# Side-chain swaps in a minibinder against a Rodentolepis nana PDZ protein

The surface that the binder covers on its target, a PDZ domain-containing protein from Rodentolepis nana, consists of β-strands and neighbouring loops. It presents exposed backbone, aliphatic and aromatic side chains, and several basic residues. The binder is a 94-residue minibinder that initially meets this surface mainly through its fourth helix.

Target sequence: MSRGSGNPLGSESTTPTASKQRLHRSASREDRKPSWKGWIRLVKPDPGDSFGIGLSKGLSSRGIYVSAIRPGSVADTSGLLQIYDRILKVNELSTRGRTCREVVAMIRRSSPVLDLFVHRRR

Starting binder sequence: SIEEEAKGMNPEEAKKAALQLAEQHAKRPYLPESPGNYDKKEIKEDLKFLEDAIPILEITKDKLKDLSEDEKERLAIHYNAMKDRRDQYKELLQ

Folding the sequences together gives this model.
């Protein structure tokens, strides 16, 4: 008896951590766009500097997203953060239900080390 | 006028204009995490850009066709950022 099961999401080169999951060699082209979640760490050398991160809400005012990266800033030169990254956590604190102003304040308090948990599509 | 030009756009012109404004906004170096360090001349120049761009995005919104979900999200991100920035800059200039 066949079960006509749909093909679940196959692994792509998009996983942020090493995975022992079996490799599915024919990932669907419609699901080919990688998505990634992971921690990044930014360290500023001077406590008076900013990390250079601009934030905004997304569609229907949902989520906290990177809307700008200041050229020459720690965020820019690190290469670790991208515009359109969704910020899920600042250090140990969730961004859920918080305004952009609140998350900016959380980032400002994180000097000199900032840990961000981000979700990135593509 | 900016409004007349935007109202006269066909859907492909409107999409191109909206995505170009989002890309221009992405390249501008203003950031909310550093309030109070702003040069007022730079704030006025950035405010002019925002005051020109926001109405174009609002007028063209209903003309946009064939946007991917990612394009919709990115335009929303920039539109929301532009509005927040405009309000912040108006407050700083009093």
């Amino acid at each position: 008896m066949s079960r006509g099961s749909g093909n679940p999401l196959g692994s792509e080169s998009t996983t942020p951590t090493a995975s022992k999951q079996r490799l599915h060699r024919s990932a669907s082209r419609e699901d080919r766009k990688p998505s990634w979640k992971g921690w990044i760490r930014l360290v500023k050398p001077d406590p008076g500097d900013s990390f250079g991160i601009g934030l905004s809400k997304g569609l229907s005012s949902r989520g906290i997203y990177v809307s700008a990266i200041r050229p020459g800033s720690v965020a820019d030169t690190s290469g670790l953060l991208q515009i359109y990254d969704r910020i899920l956590k600042v250090n140990e604190l969730s961004t859920r239900g918080r305004t952009c102003r609140e998350v900016v304040a959380m980032i400002r308090r994180s000097s000199p080390v900032l840990d961000l948990f981000v979700h990135r599509r593509r | 006028s900016i409004e007349e030009e935007a109202k006269g756009m066909n859907p492909e012109e409107a999409k191109k204009a909206a995505l170009q404004l989002a890309e221009q906004h992405a390249k501008r170096p203003y950031l909310p995490e550093s309030p109070g360090n702003y040069d007022k001349k730079e704030i006025k120049e950035d405010l002019k850009f925002l005051e020109d761009a926001i109405p174009i995005l609002e007028i063209t919104k209903d003309k946009l066709k064939d946007l991917s979900e990612d394009e919709k999200e990115r335009l929303a991100i920039h539109y929301n950022a532009m509005k927040d920035r405009r309000d912040q800059y108006k407050e700083l200039l009093q």

All structures and binding outcomes described here are computed with a model, and none is measured. Each candidate carries one swap and is compared with the reference, meaning the best design up to that point.

## Glutamate 33 to aspartate

Swapping glutamate 33 to aspartate leaves predicted binding to the target essentially unchanged. This binder loop residue rests against target Ser50, and the shorter aspartate keeps that contact while adding a hydrogen bond to the serine. The bond brings no evident benefit, perhaps because it only replaces bonds to water, and the starting design remains the reference.

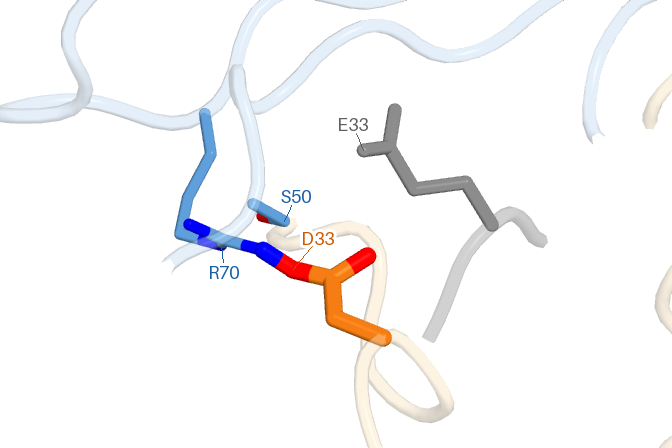
Glutamate 33 to aspartate near target Ser50 and Arg70, with the old binder laid onto the new pose, the old side chain in gray, the new one in orange and target residues in blue. Only one of the repeated predictions is pictured each time, with dashes for its possible hydrogen bonds; only those that persist from model to model count as bonds in the text.

## Arginine 74 to lysine

Relative to the reference, changing arginine 74 to lysine does essentially nothing to computed binding. Either side chain reaches from helix 4 to lie against target Tyr84, although binder Asp70 loses its salt bridge to target Arg121 in the candidate. One long cationic residue seems to serve about as well as the other, and the swap is not kept.

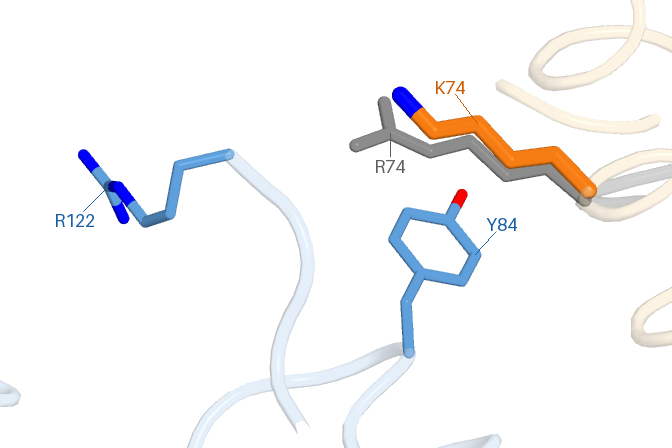
Arginine 74 to lysine, with target Tyr84 and Arg122.

## Isoleucine 77 to glutamine

Here isoleucine 77 to glutamine is examined, and predicted binding is greatly diminished by it. In the reference, this helix 4 residue nestles against target Tyr65 and Ser67 and makes a backbone hydrogen bond to target Ser56. The candidate cannot be placed reliably on the target, so its contacts are unknown. A plausible inference is that this strand surface needs a branched, nonpolar side chain and accommodates a flexible amide poorly. Isoleucine stays.

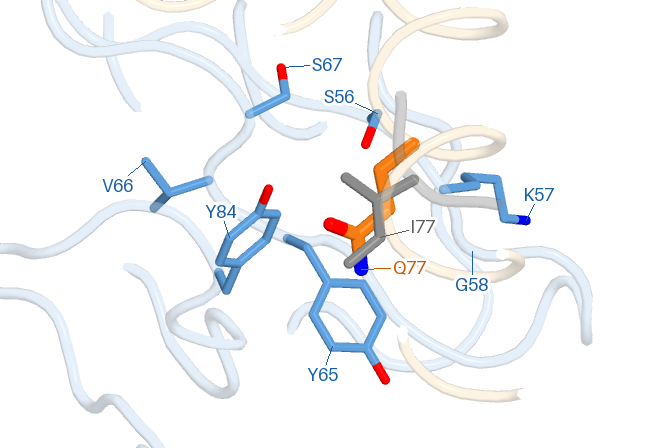
Isoleucine 77 to glutamine, among target residues including Ser56, Tyr65, Ser67 and Tyr84.

## Arginine 74 to asparagine

If the binder is edited from arginine 74 to asparagine, it is expected to bind the target more strongly. Asparagine preserves the contact with target Tyr84 and adds a hydrogen bond to target Arg121. Elsewhere, binder Asp70 settles against that arginine, and binder Asn80 against target Lys57. A short, neutral amide can accept a hydrogen bond from arginine, which may explain why it helps where the positively charged lysine does not. This candidate becomes the reference.

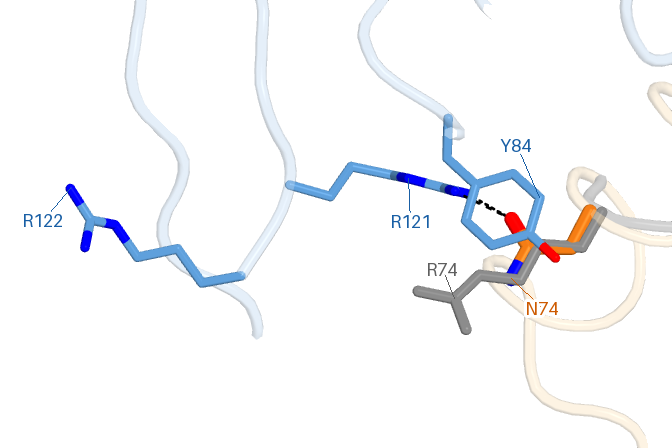
Arginine 74 to asparagine, with target Tyr84, Arg121 and Arg122.

## Isoleucine 59 to threonine

Swapping isoleucine 59 to threonine leaves modelled binding about where it is. This binder position lies in helix 3, and neither side chain engages the target consistently. The contact between binder Asn80 and target Lys57 disappears without apparent cost, suggesting that it contributes little by itself. The reference stands.

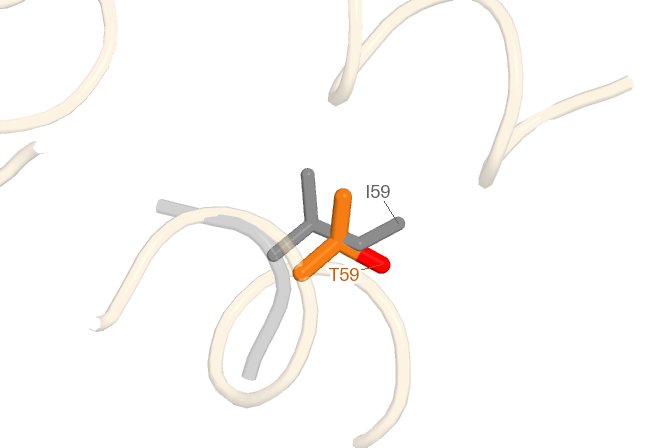
Isoleucine 59 to threonine, with no target residue close enough to be drawn.

## Alanine 26 to lysine

What the alanine 26 to lysine candidate does to predicted binding, relative to the reference, is improve it. The alanine, in helix 2, only grazes target Ile83. Lysine brushes both Ile83 and target Tyr84, and the binder shifts on the target. Such light contacts do not explain the gain, though the altered placement may contribute. Lys26 is carried forward alongside Asn74.

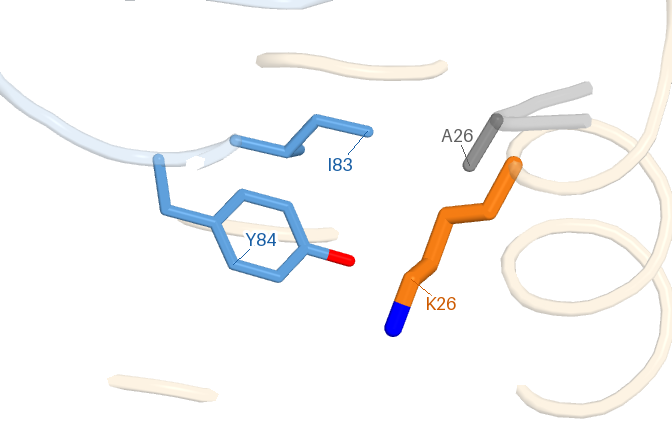
Alanine 26 to lysine, with target Ile83 and Tyr84.

## Glutamate 69 to aspartate

Here glutamate 69 to aspartate is examined, and computed binding is practically unaffected. Although the position belongs to helix 4, neither acid makes a lasting contact with the target. Shortening the side chain while preserving its charge presumably changes little that the target encounters, and the swap is set aside.

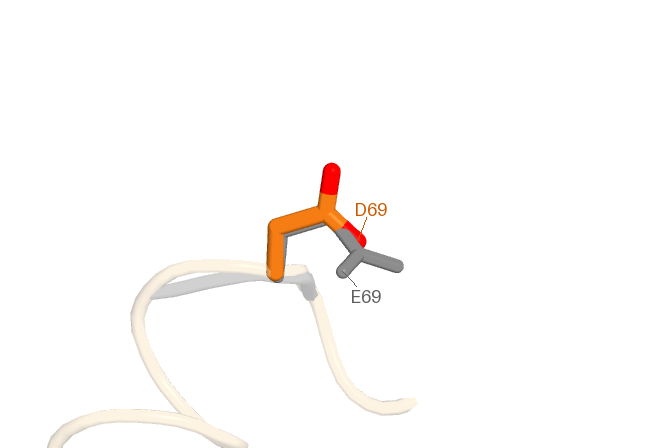
Glutamate 69 to aspartate, with no target residue within drawing distance.

## Leucine 31 to lysine

With leucine 31 changed to lysine, the binder is expected to bind about as strongly as before. The loop leucine makes only glancing contact with target Arg70, while lysine finds no stable partner and the binder's placement moves. The leucine side chain therefore appears to contribute little, and a change of pose is evidently not a benefit in itself. The reference keeps leucine.

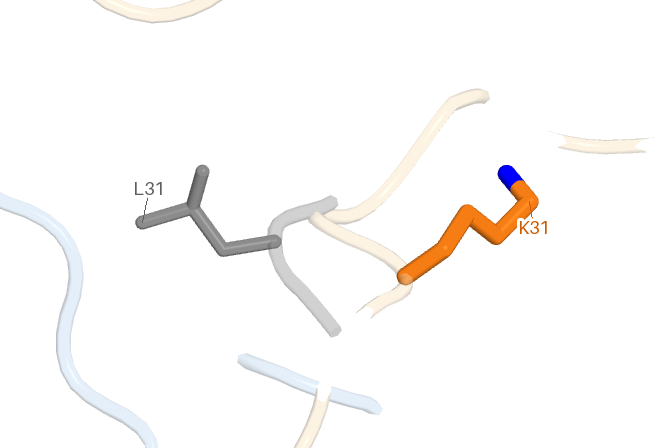
Leucine 31 to lysine, with the old binder laid onto the new pose and no target residue near enough to draw.

## Glutamate 33 to arginine

Swapping glutamate 33 to arginine leaves predicted binding much the same. In the current reference, the loop glutamate lies against target Arg70. Arginine does likewise, and binder Lys26 gains firmer contact with target Ile83. Since reversing the charge beside a basic residue has so little effect, electrostatic attraction at this position seems unimportant. The swap is not adopted.

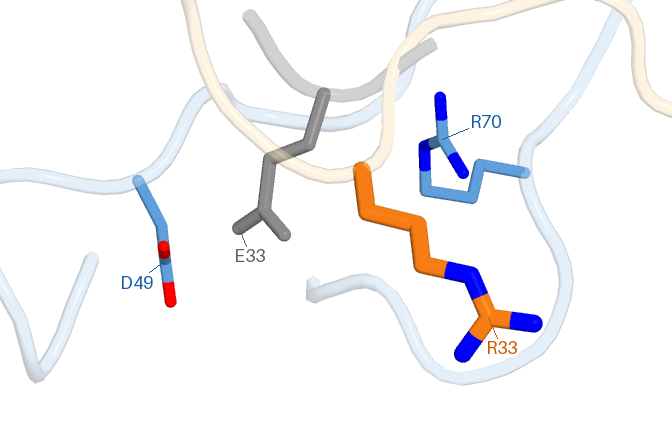
Glutamate 33 to arginine, with target Asp49 and Arg70.

## Aspartate 70 to asparagine

Relative to the reference, aspartate 70 to asparagine does almost nothing to modelled binding. The helix 4 aspartate sits against target Arg121, forming a salt bridge and a backbone hydrogen bond with it. Asparagine replaces the salt bridge with a hydrogen bond and retains the rest. A polar group of the same size apparently substitutes for the charge, and the reference is unchanged.

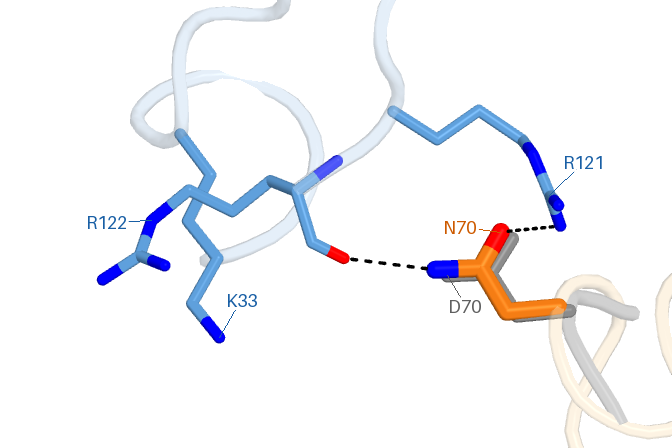
Aspartate 70 to asparagine, with target Lys33, Arg121 and Arg122.

## Alanine 81 to isoleucine

Here alanine 81 to isoleucine is examined, and predicted binding is sharply diminished. The alanine, a helical turn beyond binder Ile77, just reaches target Ser56 and Ser67. With isoleucine, the model finds no dependable arrangement of the complex. The alanine's light contact may mark a narrow gap, in which a bulky, branched side chain would push helix 4 away from the strands. Alanine is retained.

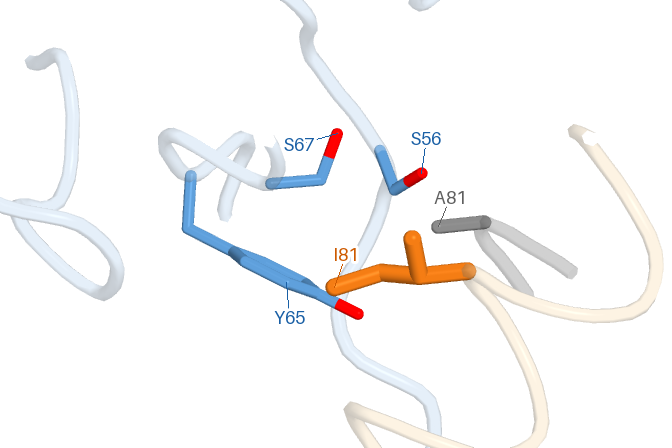
Alanine 81 to isoleucine, with target Ser56, Tyr65 and Ser67.

## Tyrosine 30 to phenylalanine

If tyrosine 30 is swapped to phenylalanine, the binder is predicted to bind about as strongly as the reference. The loop tyrosine leans on target Ala68 and Arg70, whereas phenylalanine, lacking the hydroxyl, holds no persistent contact. These interactions seem to be worth little in this pose. Tyrosine remains in the reference.

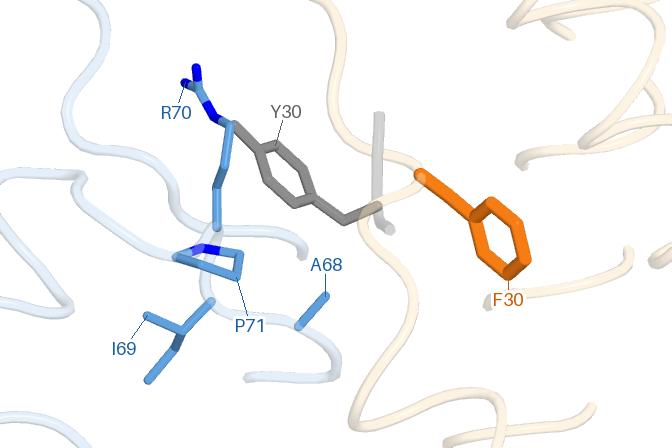
Tyrosine 30 to phenylalanine, with target Ala68, Ile69, Arg70 and Pro71.

## Glutamate 33 to isoleucine

Swapping glutamate 33 to isoleucine strengthens predicted binding to the target. Isoleucine gives up the glutamate's contact with target Arg70 and has no regular partner of its own. The binder repositions, however, and its Tyr30 and Leu31 gain backbone hydrogen bonds to Arg70. Binder Arg85 also comes near that arginine, a potentially repulsive pairing.

The benefit thus looks indirect. Aspartate and arginine make no real difference here, so a branched, nonpolar residue may favor a loop placement that these charged ones do not. Ile33 joins Lys26 and Asn74 in the reference.

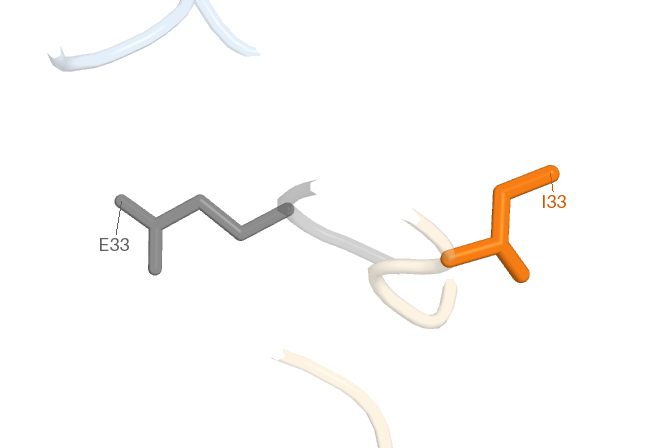
Glutamate 33 to isoleucine, with the old binder laid onto the new pose and no target residue close enough to be drawn.

## Asparagine 80 to tryptophan

What asparagine 80 to tryptophan does to computed binding is reduce it severely. From helix 4, the asparagine hydrogen bonds to the backbone of target Lys57 and Gly58 and lies against Lys57. The candidate yields no trustworthy pose. A large indole probably cannot fit so close to the strand or reproduce the amide's bonding, and the swap is rejected.

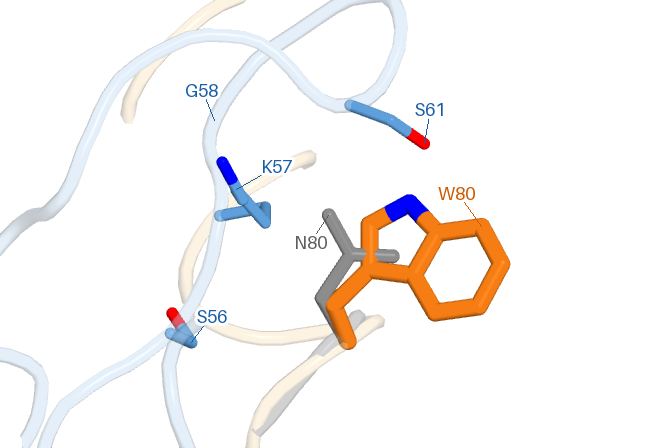
Asparagine 80 to tryptophan, with the candidate laid onto the earlier design's pose beside target Ser56, Lys57, Gly58 and Ser61.

## Glutamate 73 to aspartate

Here glutamate 73 to aspartate is examined, and modelled binding is diminished by it. The helix 4 glutamate hydrogen bonds to the backbone of target Leu59 and lies along target Leu59, Tyr65 and Arg121. Aspartate keeps the hydrogen bond and gains a salt bridge to Arg121, but loses the packing, while binder Tyr30 parts from target Ile69. The snug fit allowed by glutamate's extra methylene appears to outweigh the new charge pair, and glutamate stays.

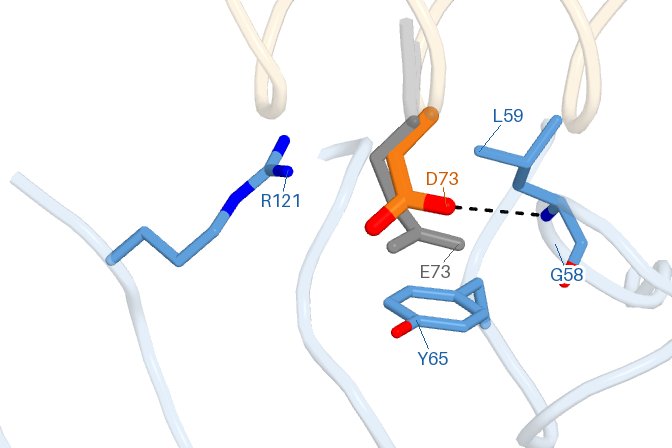
Glutamate 73 to aspartate, with target Gly58, Leu59, Tyr65 and Arg121.

## Asparagine 80 to lysine

If asparagine 80 is changed to lysine, the binder is expected to bind far less strongly. Where asparagine bonds to the backbone of target Lys57 and Gly58, lysine leaves the complex too uncertain for contacts to be assigned. That a flexible cation fares as poorly as a rigid aromatic suggests a specific need for the short amide, which both donates and accepts hydrogen bonds. The reference keeps Asn80.

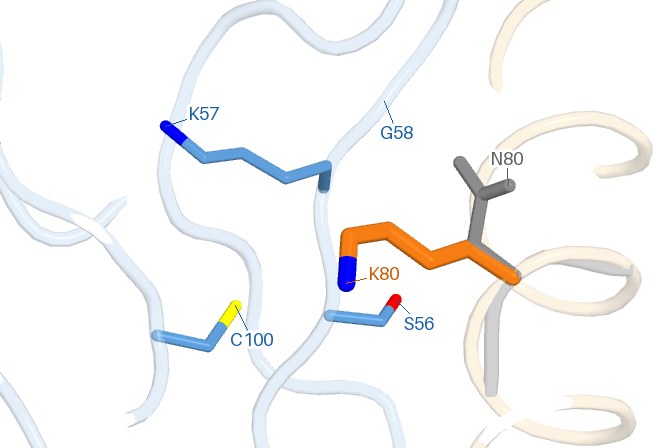
Asparagine 80 to lysine, with the candidate laid onto the earlier design's pose beside target Ser56, Lys57, Gly58 and Cys100.

## Tyrosine 30 to phenylalanine in the Ile33 background

Swapping tyrosine 30 to phenylalanine now weakens predicted binding. In this reference, the tyrosine is seated among target Gly52, Ile53, Gly54, Ala68, Ile69 and Arg70, with a backbone hydrogen bond to Arg70. Phenylalanine sustains none of this. Binder Pro29 meets target Pro71 and binder Arg85 is no longer close to Arg70, but these changes do not compensate.

The same swap is neutral when the tyrosine is less engaged, so the hydroxyl probably matters by helping to hold this closer seating. Tolerance in one pose need not carry over to another. Tyrosine is kept.

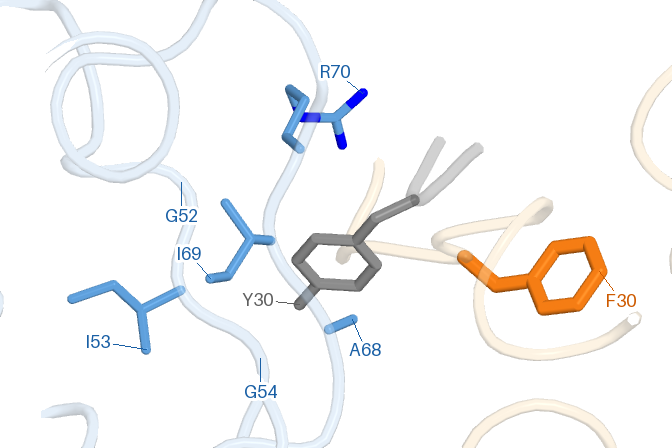
Tyrosine 30 to phenylalanine, with target Gly52, Ile53, Gly54, Ala68, Ile69 and Arg70.

## Aspartate 70 to glutamate

Relative to the reference, the effect of aspartate 70 to glutamate is to reduce computed binding. The aspartate now forms salt bridges with target Lys33 and Arg121, as well as its backbone hydrogen bond to Arg121. Glutamate still touches Arg121 but trades those bonds for a salt bridge to target Arg122. In the loop, binder Tyr30 loses contact with target Ile53 and Gly54, along with its backbone bond to target Arg70. Given the earlier tolerance of asparagine, albeit in another background, length seems more important here than charge. The swap is not carried forward.

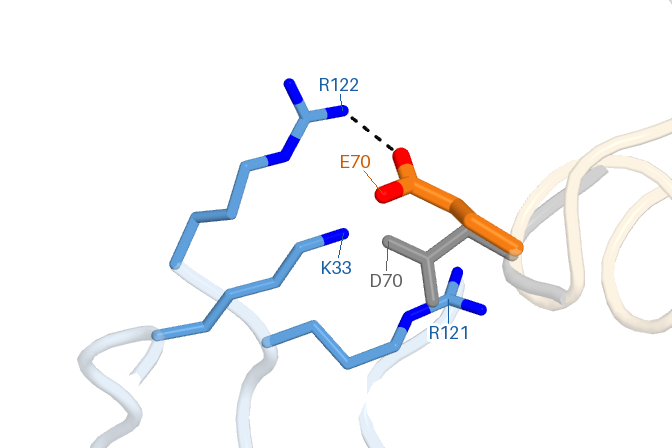
Aspartate 70 to glutamate, with target Lys33, Arg121 and Arg122.

## The resulting design and what the target favors

The best design combines alanine 26 to lysine, glutamate 33 to isoleucine and arginine 74 to asparagine. Its interface is modelled with confidence, and its predicted binding is far better than that of the starting design.

Final binder sequence: SIEEEAKGMNPEEAKKAALQLAEQHKKRPYLPISPGNYDKKEIKEDLKFLEDAIPILEITKDKLKDLSEDEKENLAIHYNAMKDRRDQYKELLQ

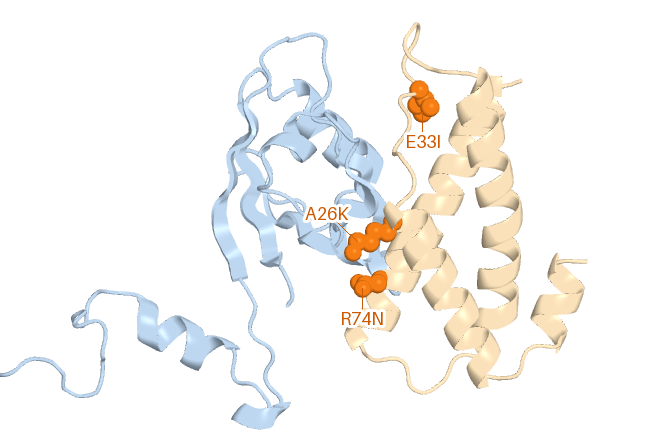
The whole final complex, with the target in pale blue, the binder in pale orange and the side chains that differ from the start as orange spheres.

The predictions favor a binder whose fourth helix fits closely against the target's strands. Its most sensitive positions are nonpolar Ile77 against target Tyr65 and Ser67, the short amide of Asn80 on the backbone of target Lys57 and Gly58, and small Ala81 beside target Ser56 and Ser67. Around target Arg121, they favor a short acid or amide at binder position 70, the reach of glutamate at 73, and a neutral amide over a long cation at 74. Binder Ala76 and His78 also contact the target, but are untested.

In the binder's loop, the predictions favor Tyr30 seated beside target Arg70 and bonded to it through the backbone. Isoleucine at 33 and, in helix 2, lysine at 26 are preferred despite little or no direct contact, possibly through their effect on the pose. The swaps to avoid, according to the model, are a polar replacement for Ile77, larger side chains at 80 or 81, a shorter acid at 73, a longer one at 70, and removal of the Tyr30 hydroxyl once the loop is seated.